Substitutions in a nanobody directed at a tRNA adenosine deaminase-associated protein

The target is a tRNA adenosine deaminase-associated protein from Actinomycetes.

Target sequence, possibly a single domain: MDLDAAIAALRAQRSTGAVLGLLDVDDEFFVLIRPSAGGVRLLISDAVAALDYDIAADVLDLLRVELPPDDDALDDAWPEGDLGIVADLGLPADELEILVSDLELYPDEQLDTIARRCGFAAALDELVGS

Starting nanobody, numbered sequentially along the chain: QVQLVESGGGLVQPGGSLRLSCAASGFKFSGSVMNWYRQVPGQGLEWVTSISPDGKTYYADSVKGRFTVSRDNPKSTVSLQMNSLKPEDTGVYYCMALYLLGLIIMHWGQGTQVTVSS

Backbone model:
Amino acid sequence: MDLDAAIAALRAQRSTGAVLGLLDVDDEFFVLIRPSAGGVRLLISDAVAALDYDIAADVLDLLRVELPPDDDALDDAWPEGDLGIVADLGLPADELEILVSDLELYPDEQLDTIARRCGFAAALDELVGS
Amino acid sequence: QVQLVESGGGLVQPGGSLRLSCAASGFKFSGSVMNWYRQVPGQGLEWVTSISPDGKTYYADSVKGRFTVSRDNPKSTVSLQMNSLKPEDTGVYYCMALYLLGLIIMHWGQGTQVTVSS
């Protein structure tokens, strides 16, 4: 699924309550998506993924973020986007910033922590665990 | 348009019972995981219970044996029977739908207040 299709799917829900879209890409990074009236709120766990993944490059284009010129930090996680994206769901922006900036955590560990703090870990395990 | 509308909240004394209901519309209810969450003032959301599309149920340890979740797929409703209520069960109870539509989508309702007080 490309980014435009993911955003369109969320907008088609036309929710009146809180909504959150989540893309887990190859267990290598994730994207959080929340549609809004004038655009879309986005968080990507690792912006360096844009070197290898079109969907990540599209996220950076919407965020108007450019990767730094050629450097040796290609193996490091580089979160980008709206750090307040789940603040109303129980994870304040400053806490999300600490979590996604922690180089000792893999993306799946970061996602699990977000799910636990926002209260959807059990539901997510049931959905993806079949 | 997706809507999740919770109802059945209220004021009840310790040891009492309440039944919450969540009316859902605008998505494929029968394929979703349906959930109840609660929020105590000053704390984040606490998961209470989940019910799978095929009716398997899961409960937080704090409510096991006291709460029962059920779903009625033809009516697109999920219910929460709460028995032996305690003051620590006080909070705003939210219905949440989780499903796949090319990505993982989560919707929360607006909540219903449950107050357990003598």

Nothing here is measured; all structures and outcomes are computed predictions.

The first design is the binder mutant p.Asn35Pro/p.Gly102Trp/p.Leu103Tyr; predicted binding is greatly diminished relative to the starting nanobody, which serves as the reference. In the binder's CDR3, Leu103 originally nestles among target Met1, Leu10 and the Gly21 to Leu23 strand, while binder Asn35 and Gly102 only graze the surface. The mutant yields no reliable pose. Two aromatic rings may crowd this site, or proline may disturb the nanobody fold.

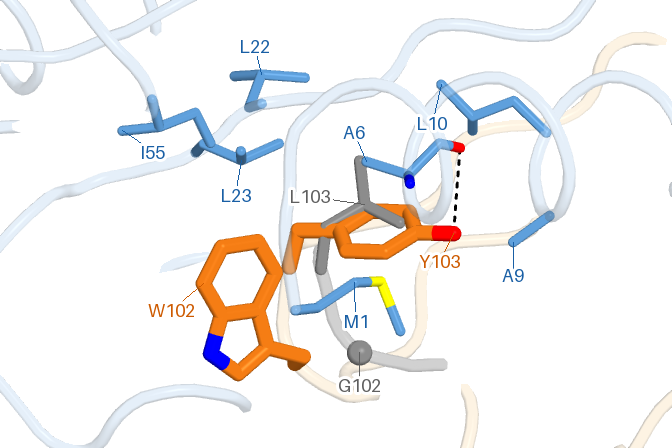
Binder p.Leu103Tyr and p.Gly102Trp near target Met1, Leu10 and Leu23, with old side chains gray, new ones orange and target residues blue. Throughout, dashed lines are the polar contacts of just the one model drawn; some don't hold up in repeat predictions, and the text doesn't count them.

When placed in the reference, p.Phe27Leu/p.Asn35Asp/p.Leu103Pro seems highly unfavorable to predicted binding. Of the leucine's contacts, binder Pro103 keeps only target Met1, suggesting that the short ring leaves a hydrophobic site unfilled. Binder Asp35 also brings a charge close to nonpolar target Phe120 and Ala123, whereas position 27 makes no lasting contact in either form.

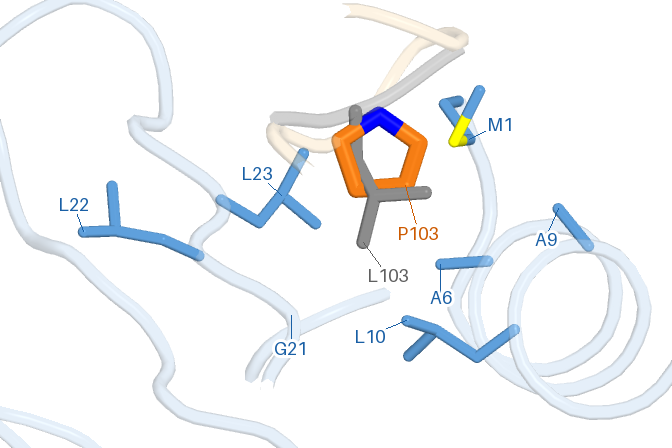
Binder p.Leu103Pro beside target Met1, Leu10 and Gly21 to Leu23.

Against the reference, p.Ile105Val/p.Met106Leu is predicted to bind more strongly, and it becomes the new reference. Binder Val105 retains target Leu10 but releases Gln13, which now meets binder Leu101. Like methionine, binder Leu106 forms a backbone hydrogen bond with target Leu20 and rests against Leu20 and Phe120. Compact aliphatic side chains may suit this strand pairing, although the two effects cannot be separated.

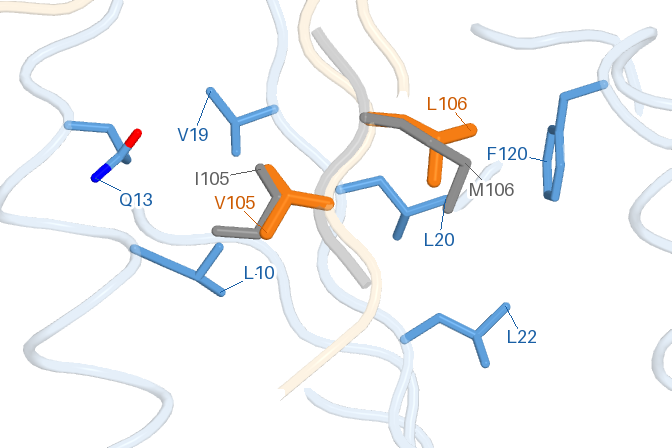
Binder p.Met106Leu and p.Ile105Val with target Leu10, Gln13, Leu20 and Phe120.

With p.Ser50Lys/p.Leu98Arg/p.Val105Glu in place, the target is expected to be engaged far worse than by the reference. Beforehand, binder Leu98 lies against target Ala123, Leu124 and Leu127, binder Val105 against target Leu10, and binder Ser50 near target Ala123. No dependable pose emerges, plausibly because charged groups would have to shed water to occupy these nonpolar surroundings.

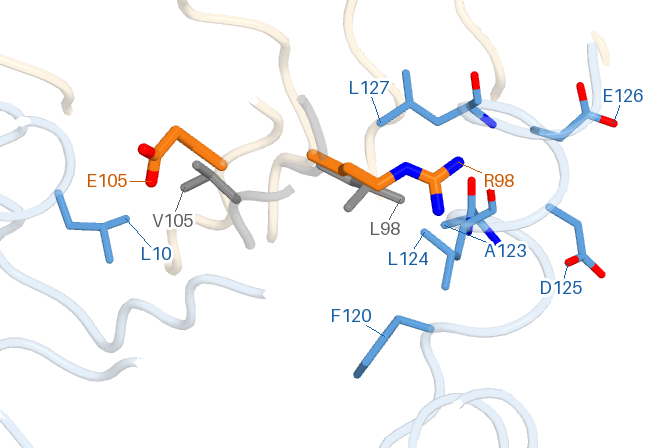
Binder p.Leu98Arg and p.Val105Glu, laid onto the reference pose, near target Leu10, Ala123, Leu124 and Leu127.

Computed ranking places p.Val33Leu/p.Leu101Trp/p.Ile104Asn far below the reference. There, binder Ile104 covers target Leu22 and Leu124, a hydrophobic patch that asparagine probably suits poorly. The other substitutions enlarge side chains already touching target Ala123 and Leu127 (binder position 33) or Ala9 and Gln13 (binder position 101). The new pose is too uncertain to distinguish these explanations.

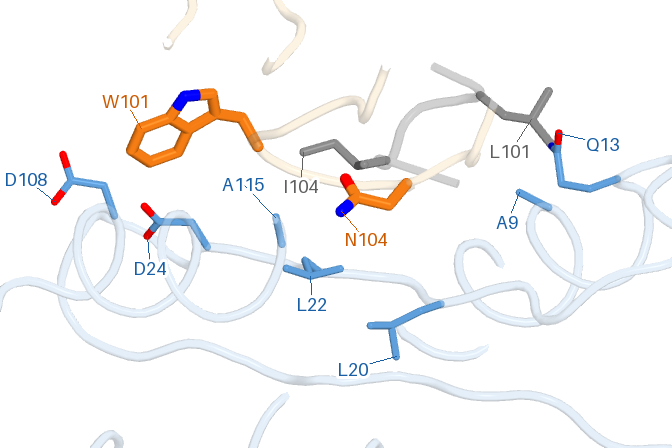
Binder p.Ile104Asn and p.Leu101Trp with target Ala9, Gln13, Leu20 and Leu22.

In mutant p.Tyr58Arg/p.Leu101Ile/p.Val105Pro, modelled binding is sharply diminished. The design replaces the binder tyrosine that hydrogen-bonds to target Glu126, along with side chains touching target Ala9, Leu10 and Gln13. It cannot be placed with confidence. Proline may distort the backbone between binder residues 104 and 106, both of which pair with the target strand.

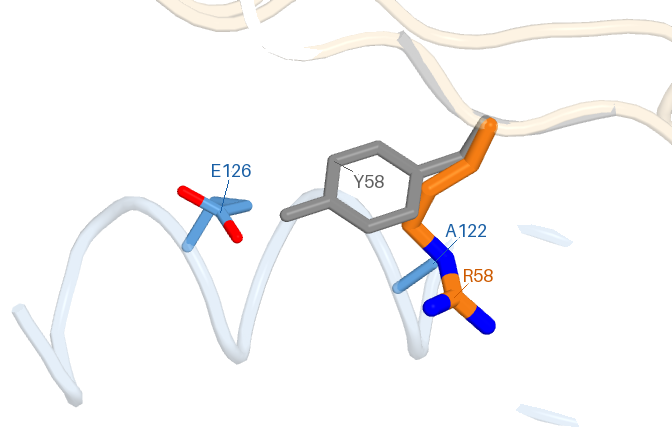
Binder p.Tyr58Arg, laid onto the reference pose, beside target Ala122 and Glu126.

Introducing p.Tyr99Lys/p.Leu103Phe/p.Ile104His into the reference appears very unfavorable to predicted binding. The substituted positions keep their contacts, and binder Phe103 even adds target Ala6 and Ala9. However, binder His107 loses its hydrogen bond to target Ser15, and binder Val33 leaves target Leu127. The polar histidine may sit poorly against target Leu22 and Leu124, but the contacts explain little of so large a drop.

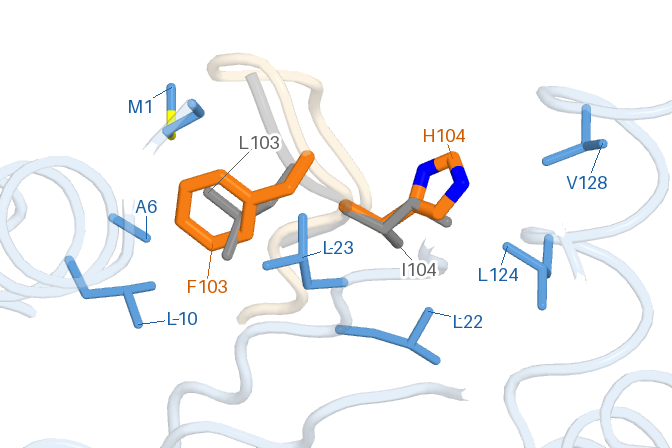
Binder p.Leu103Phe and p.Ile104His among target Ala6, Leu10, Leu22 and Leu124.

Compared with the reference, p.Ser52Asn/p.Leu100Val/p.Leu106Tyr is predicted to be much weaker. Binder Tyr106 reaches target Leu89 and Cys118, leaves Phe120, and shifts its backbone bond from target Leu20 to Ala18, suggesting that the ring does not fit where leucine does. Target Glu126 loses its packing with binder position 52 and its hydrogen bond to binder Tyr58. Binder Val100 still touches target Leu127.

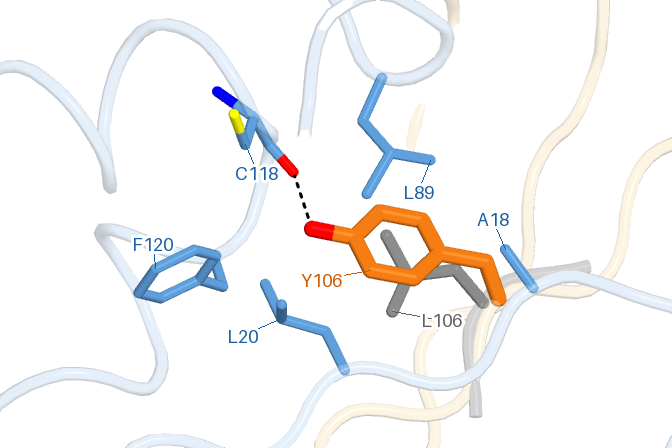
Binder p.Leu106Tyr, with the old binder laid onto the new pose, near target Ala18, Leu20, Cys118 and Phe120.

With p.Leu98Trp/p.Tyr99Met/p.Ile104Tyr, modelled engagement is far poorer than with the reference. Binder Trp98 gives up target Leu124 and Leu127 while gaining Phe120, and binder Met99 lacks the tyrosine's hydrogen bond to target Gln13. Binder Tyr104 extends to target Leu127 and Val128, so the two new rings may compete for one helix face. Binder Asp54 also approaches the like-charged target Glu126.

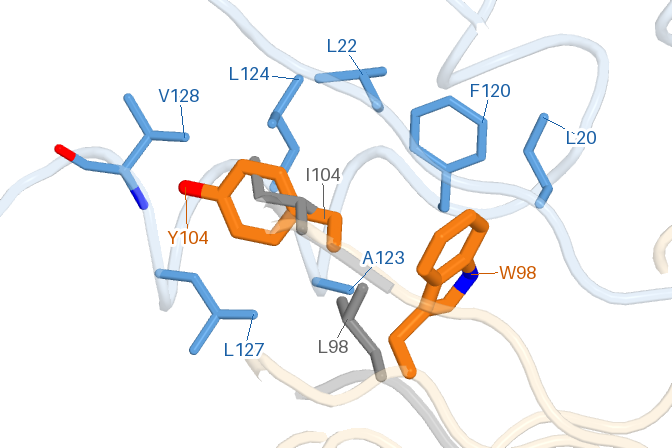
Binder p.Ile104Tyr and p.Leu98Trp against target Leu22, Phe120, Leu124 and Leu127.

The prediction puts p.Ser50Ile/p.Ile104Met below the reference. Binder Ile50 gains contact with target Ala122, and binder Met104 preserves the backbone bond to target Leu22 and the packing against Leu22 and Leu124. Binder Gln110 loses its hydrogen bond to target Thr16, but other packing is gained, so the contacts offer no clear cause.

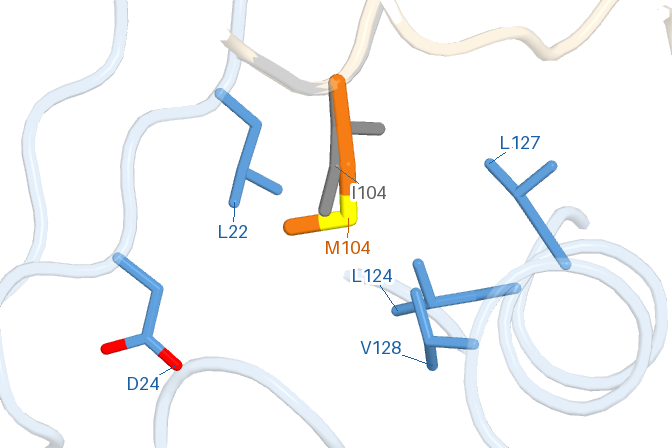
Binder p.Ile104Met beside target Leu22, Leu124, Leu127 and Val128.

Mutant p.Lys28Thr/p.Lys56Arg/p.Leu100Arg shows enhanced predicted binding and becomes the reference. In CDR2, binder Arg56 forms a salt bridge with target Glu126, which the lysine only brushes. Binder Arg100 still lies against target Leu127, presumably through its aliphatic stem, and binder Thr28 stays off the interface. Binder Tyr37 gains a hydrogen bond to the target Cys118 backbone. The charge pair is a plausible contributor, though it is not tested alone.

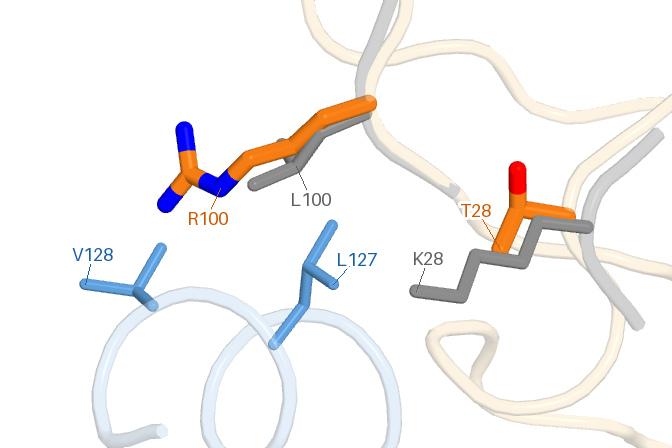
Binder p.Leu100Arg and p.Lys28Thr, shown with target Leu127 and Val128.

In this reference, p.Asn35Val/p.Arg100Met/p.Val105Met seems unfavorable to computed binding. Binder Met100 keeps target Leu127, binder Val35 remains marginal, and binder Met105 reaches target Gln13 as well as Leu10. Meanwhile, binder Tyr37 loses its bond to the target Phe120 backbone, and binder Leu98 and Leu101 leave target Leu127 and Ala9, respectively. The longer side chain at 105 may alter how the nanobody is seated.

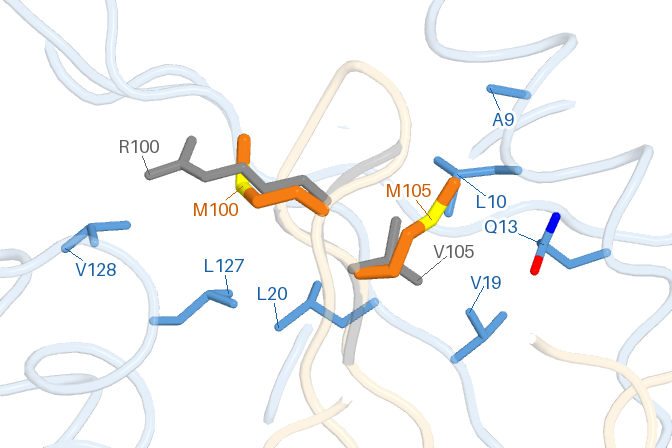
Binder p.Val105Met and p.Arg100Met with target Leu10, Gln13 and Leu127.

Set against the reference, p.Tyr58Ala/p.Leu103Trp has much weaker predicted binding. Binder Ala58 loses both the hydrogen bond and the packing with target Glu126. Binder Trp103 picks up target Ala6 and Ala9 but no longer touches Leu10, as though the indole were too large to settle into the leucine's site. Either change could account for the decline.

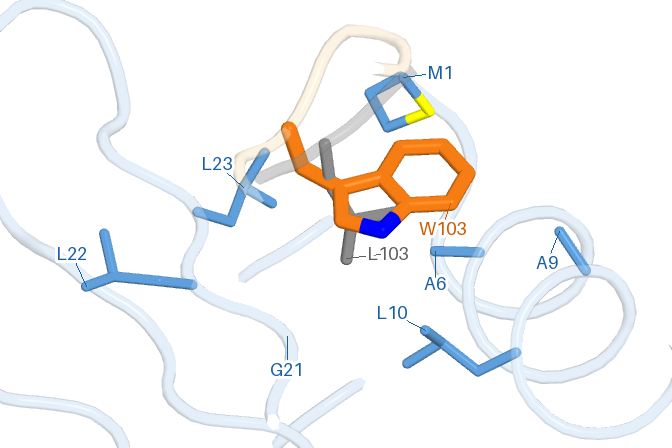
Binder p.Leu103Trp among target Met1, Ala6, Ala9, Leu10 and Leu23.

With p.Ser50Trp/p.Arg56Lys/p.Ile104Trp in place, the target is predicted to be engaged about as well as by the reference, which is retained. Binder Trp50 spreads over target Ala122, Ala123 and Glu126, binder Trp104 adds target Val128, and binder Lys56 maintains the salt bridge. These gains may be offset at target Glu126, which loses binder Tyr58 and comes close to binder Asp54.

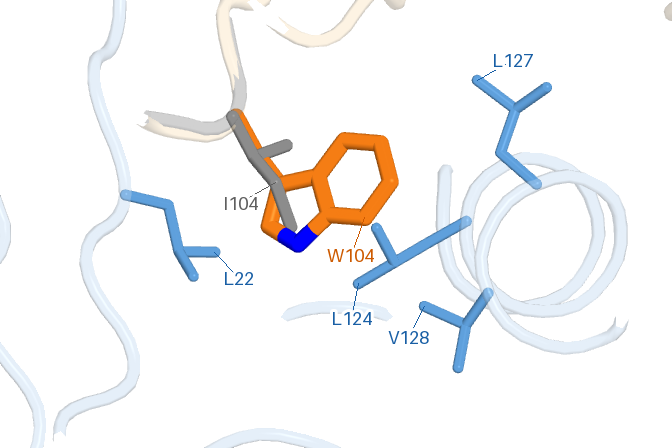
Binder p.Ile104Trp against target Leu22, Leu124, Leu127 and Val128.

Modelling ranks p.Gly55Ser/p.Leu98Ala/p.Leu101Asp above the reference, and all three substitutions are carried forward. Binder Ala98 largely withdraws from target Phe120, Ala123, Leu124 and Leu127, binder Asp101 loosens contact with target Ala9, and binder Ser55 makes no stable contact. In the framework, binder Leu45 and Trp47 gain hydrogen bonds to the backbones of target Asp88 and Gly119, while binder Val2 and Tyr37 lose those to target Gln13 and Phe120. Reduced CDR3 bulk may let the framework settle more closely.

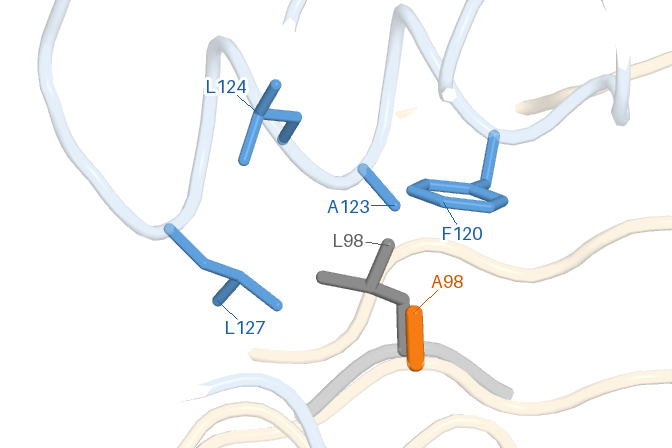
Binder p.Leu98Ala facing target Phe120, Ala123, Leu124 and Leu127.

For mutant p.Val33Ala/p.Ser52Tyr/p.Pro53Arg, expected binding is diminished relative to the reference. Binder Tyr52 packs against target Glu126, which serine only skims, and binder Arg53 adds a salt bridge and a backbone hydrogen bond to that residue. However, binder Ala33 loses target Ala122 and Ala123, and binder Tyr58 also leaves Ala122. Extra bonds to an already paired glutamate may not repay the lost nonpolar packing.

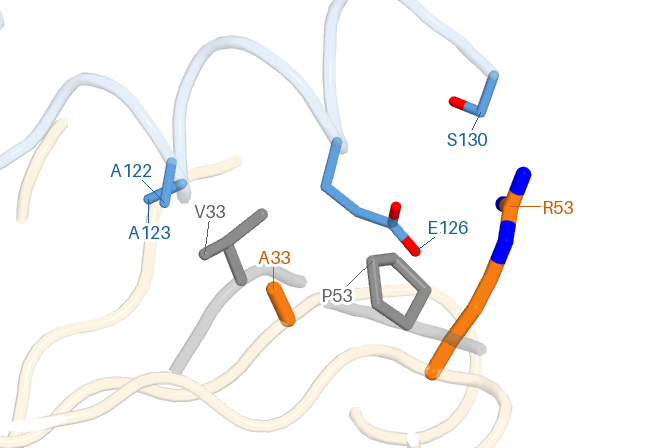
Binder p.Val33Ala and p.Pro53Arg near target Ala122, Ala123 and Glu126.

The best design overall carries p.Lys28Thr/p.Gly55Ser/p.Lys56Arg/p.Leu98Ala/p.Leu100Arg/p.Leu101Asp/p.Ile105Val/p.Met106Leu. It is predicted to bind far better than the starting nanobody, and its interface is modelled with confidence.

Its sequence is: QVQLVESGGGLVQPGGSLRLSCAASGFTFSGSVMNWYRQVPGQGLEWVTSISPDSRTYYADSVKGRFTVSRDNPKSTVSLQMNSLKPEDTGVYYCMAAYRDGLIVLHWGQGTQVTVSS

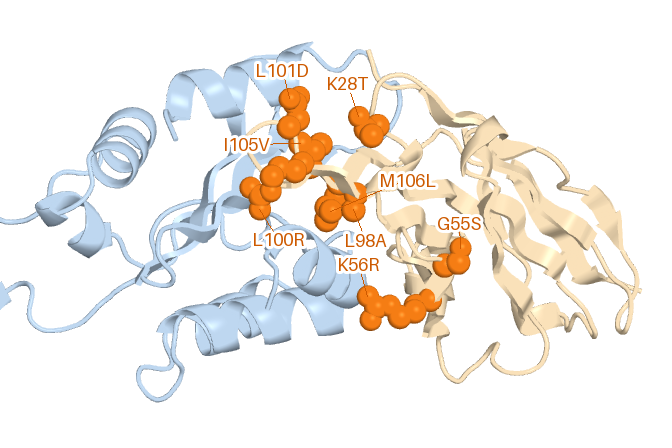
The final complex, with the target pale blue, the binder pale orange and side chains that differ from the start as orange spheres.

The predictions favor a binder whose residues 104, 106 and 108 pair backbone to backbone with target Leu22, Leu20 and Ala18. Along this stretch they prefer moderately sized aliphatic side chains: binder Leu103 and Val105 against target Leu10, binder Ile104 against target Leu22 and Leu127, and binder Leu106 against target Leu20 and Phe120. Tryptophan at 104 is tolerated in one combination. At the neighboring target helix, they favor a positive charge at binder position 56 opposite target Glu126, packing from binder Val33 and Tyr58, and a small residue at binder position 98. Hydrogen bonds from binder Tyr37, Leu45, Trp47, Arg100 and His107 support this core.

Because substitutions are always tested in groups, these preferences are inferences. The predictions disfavor designs with proline at binder positions 103 or 105, aromatic rings at 103 or 106, polar or charged residues at 104 or 105, arginine or tryptophan at 98, or added polar contacts that come at the cost of packing against the target helix.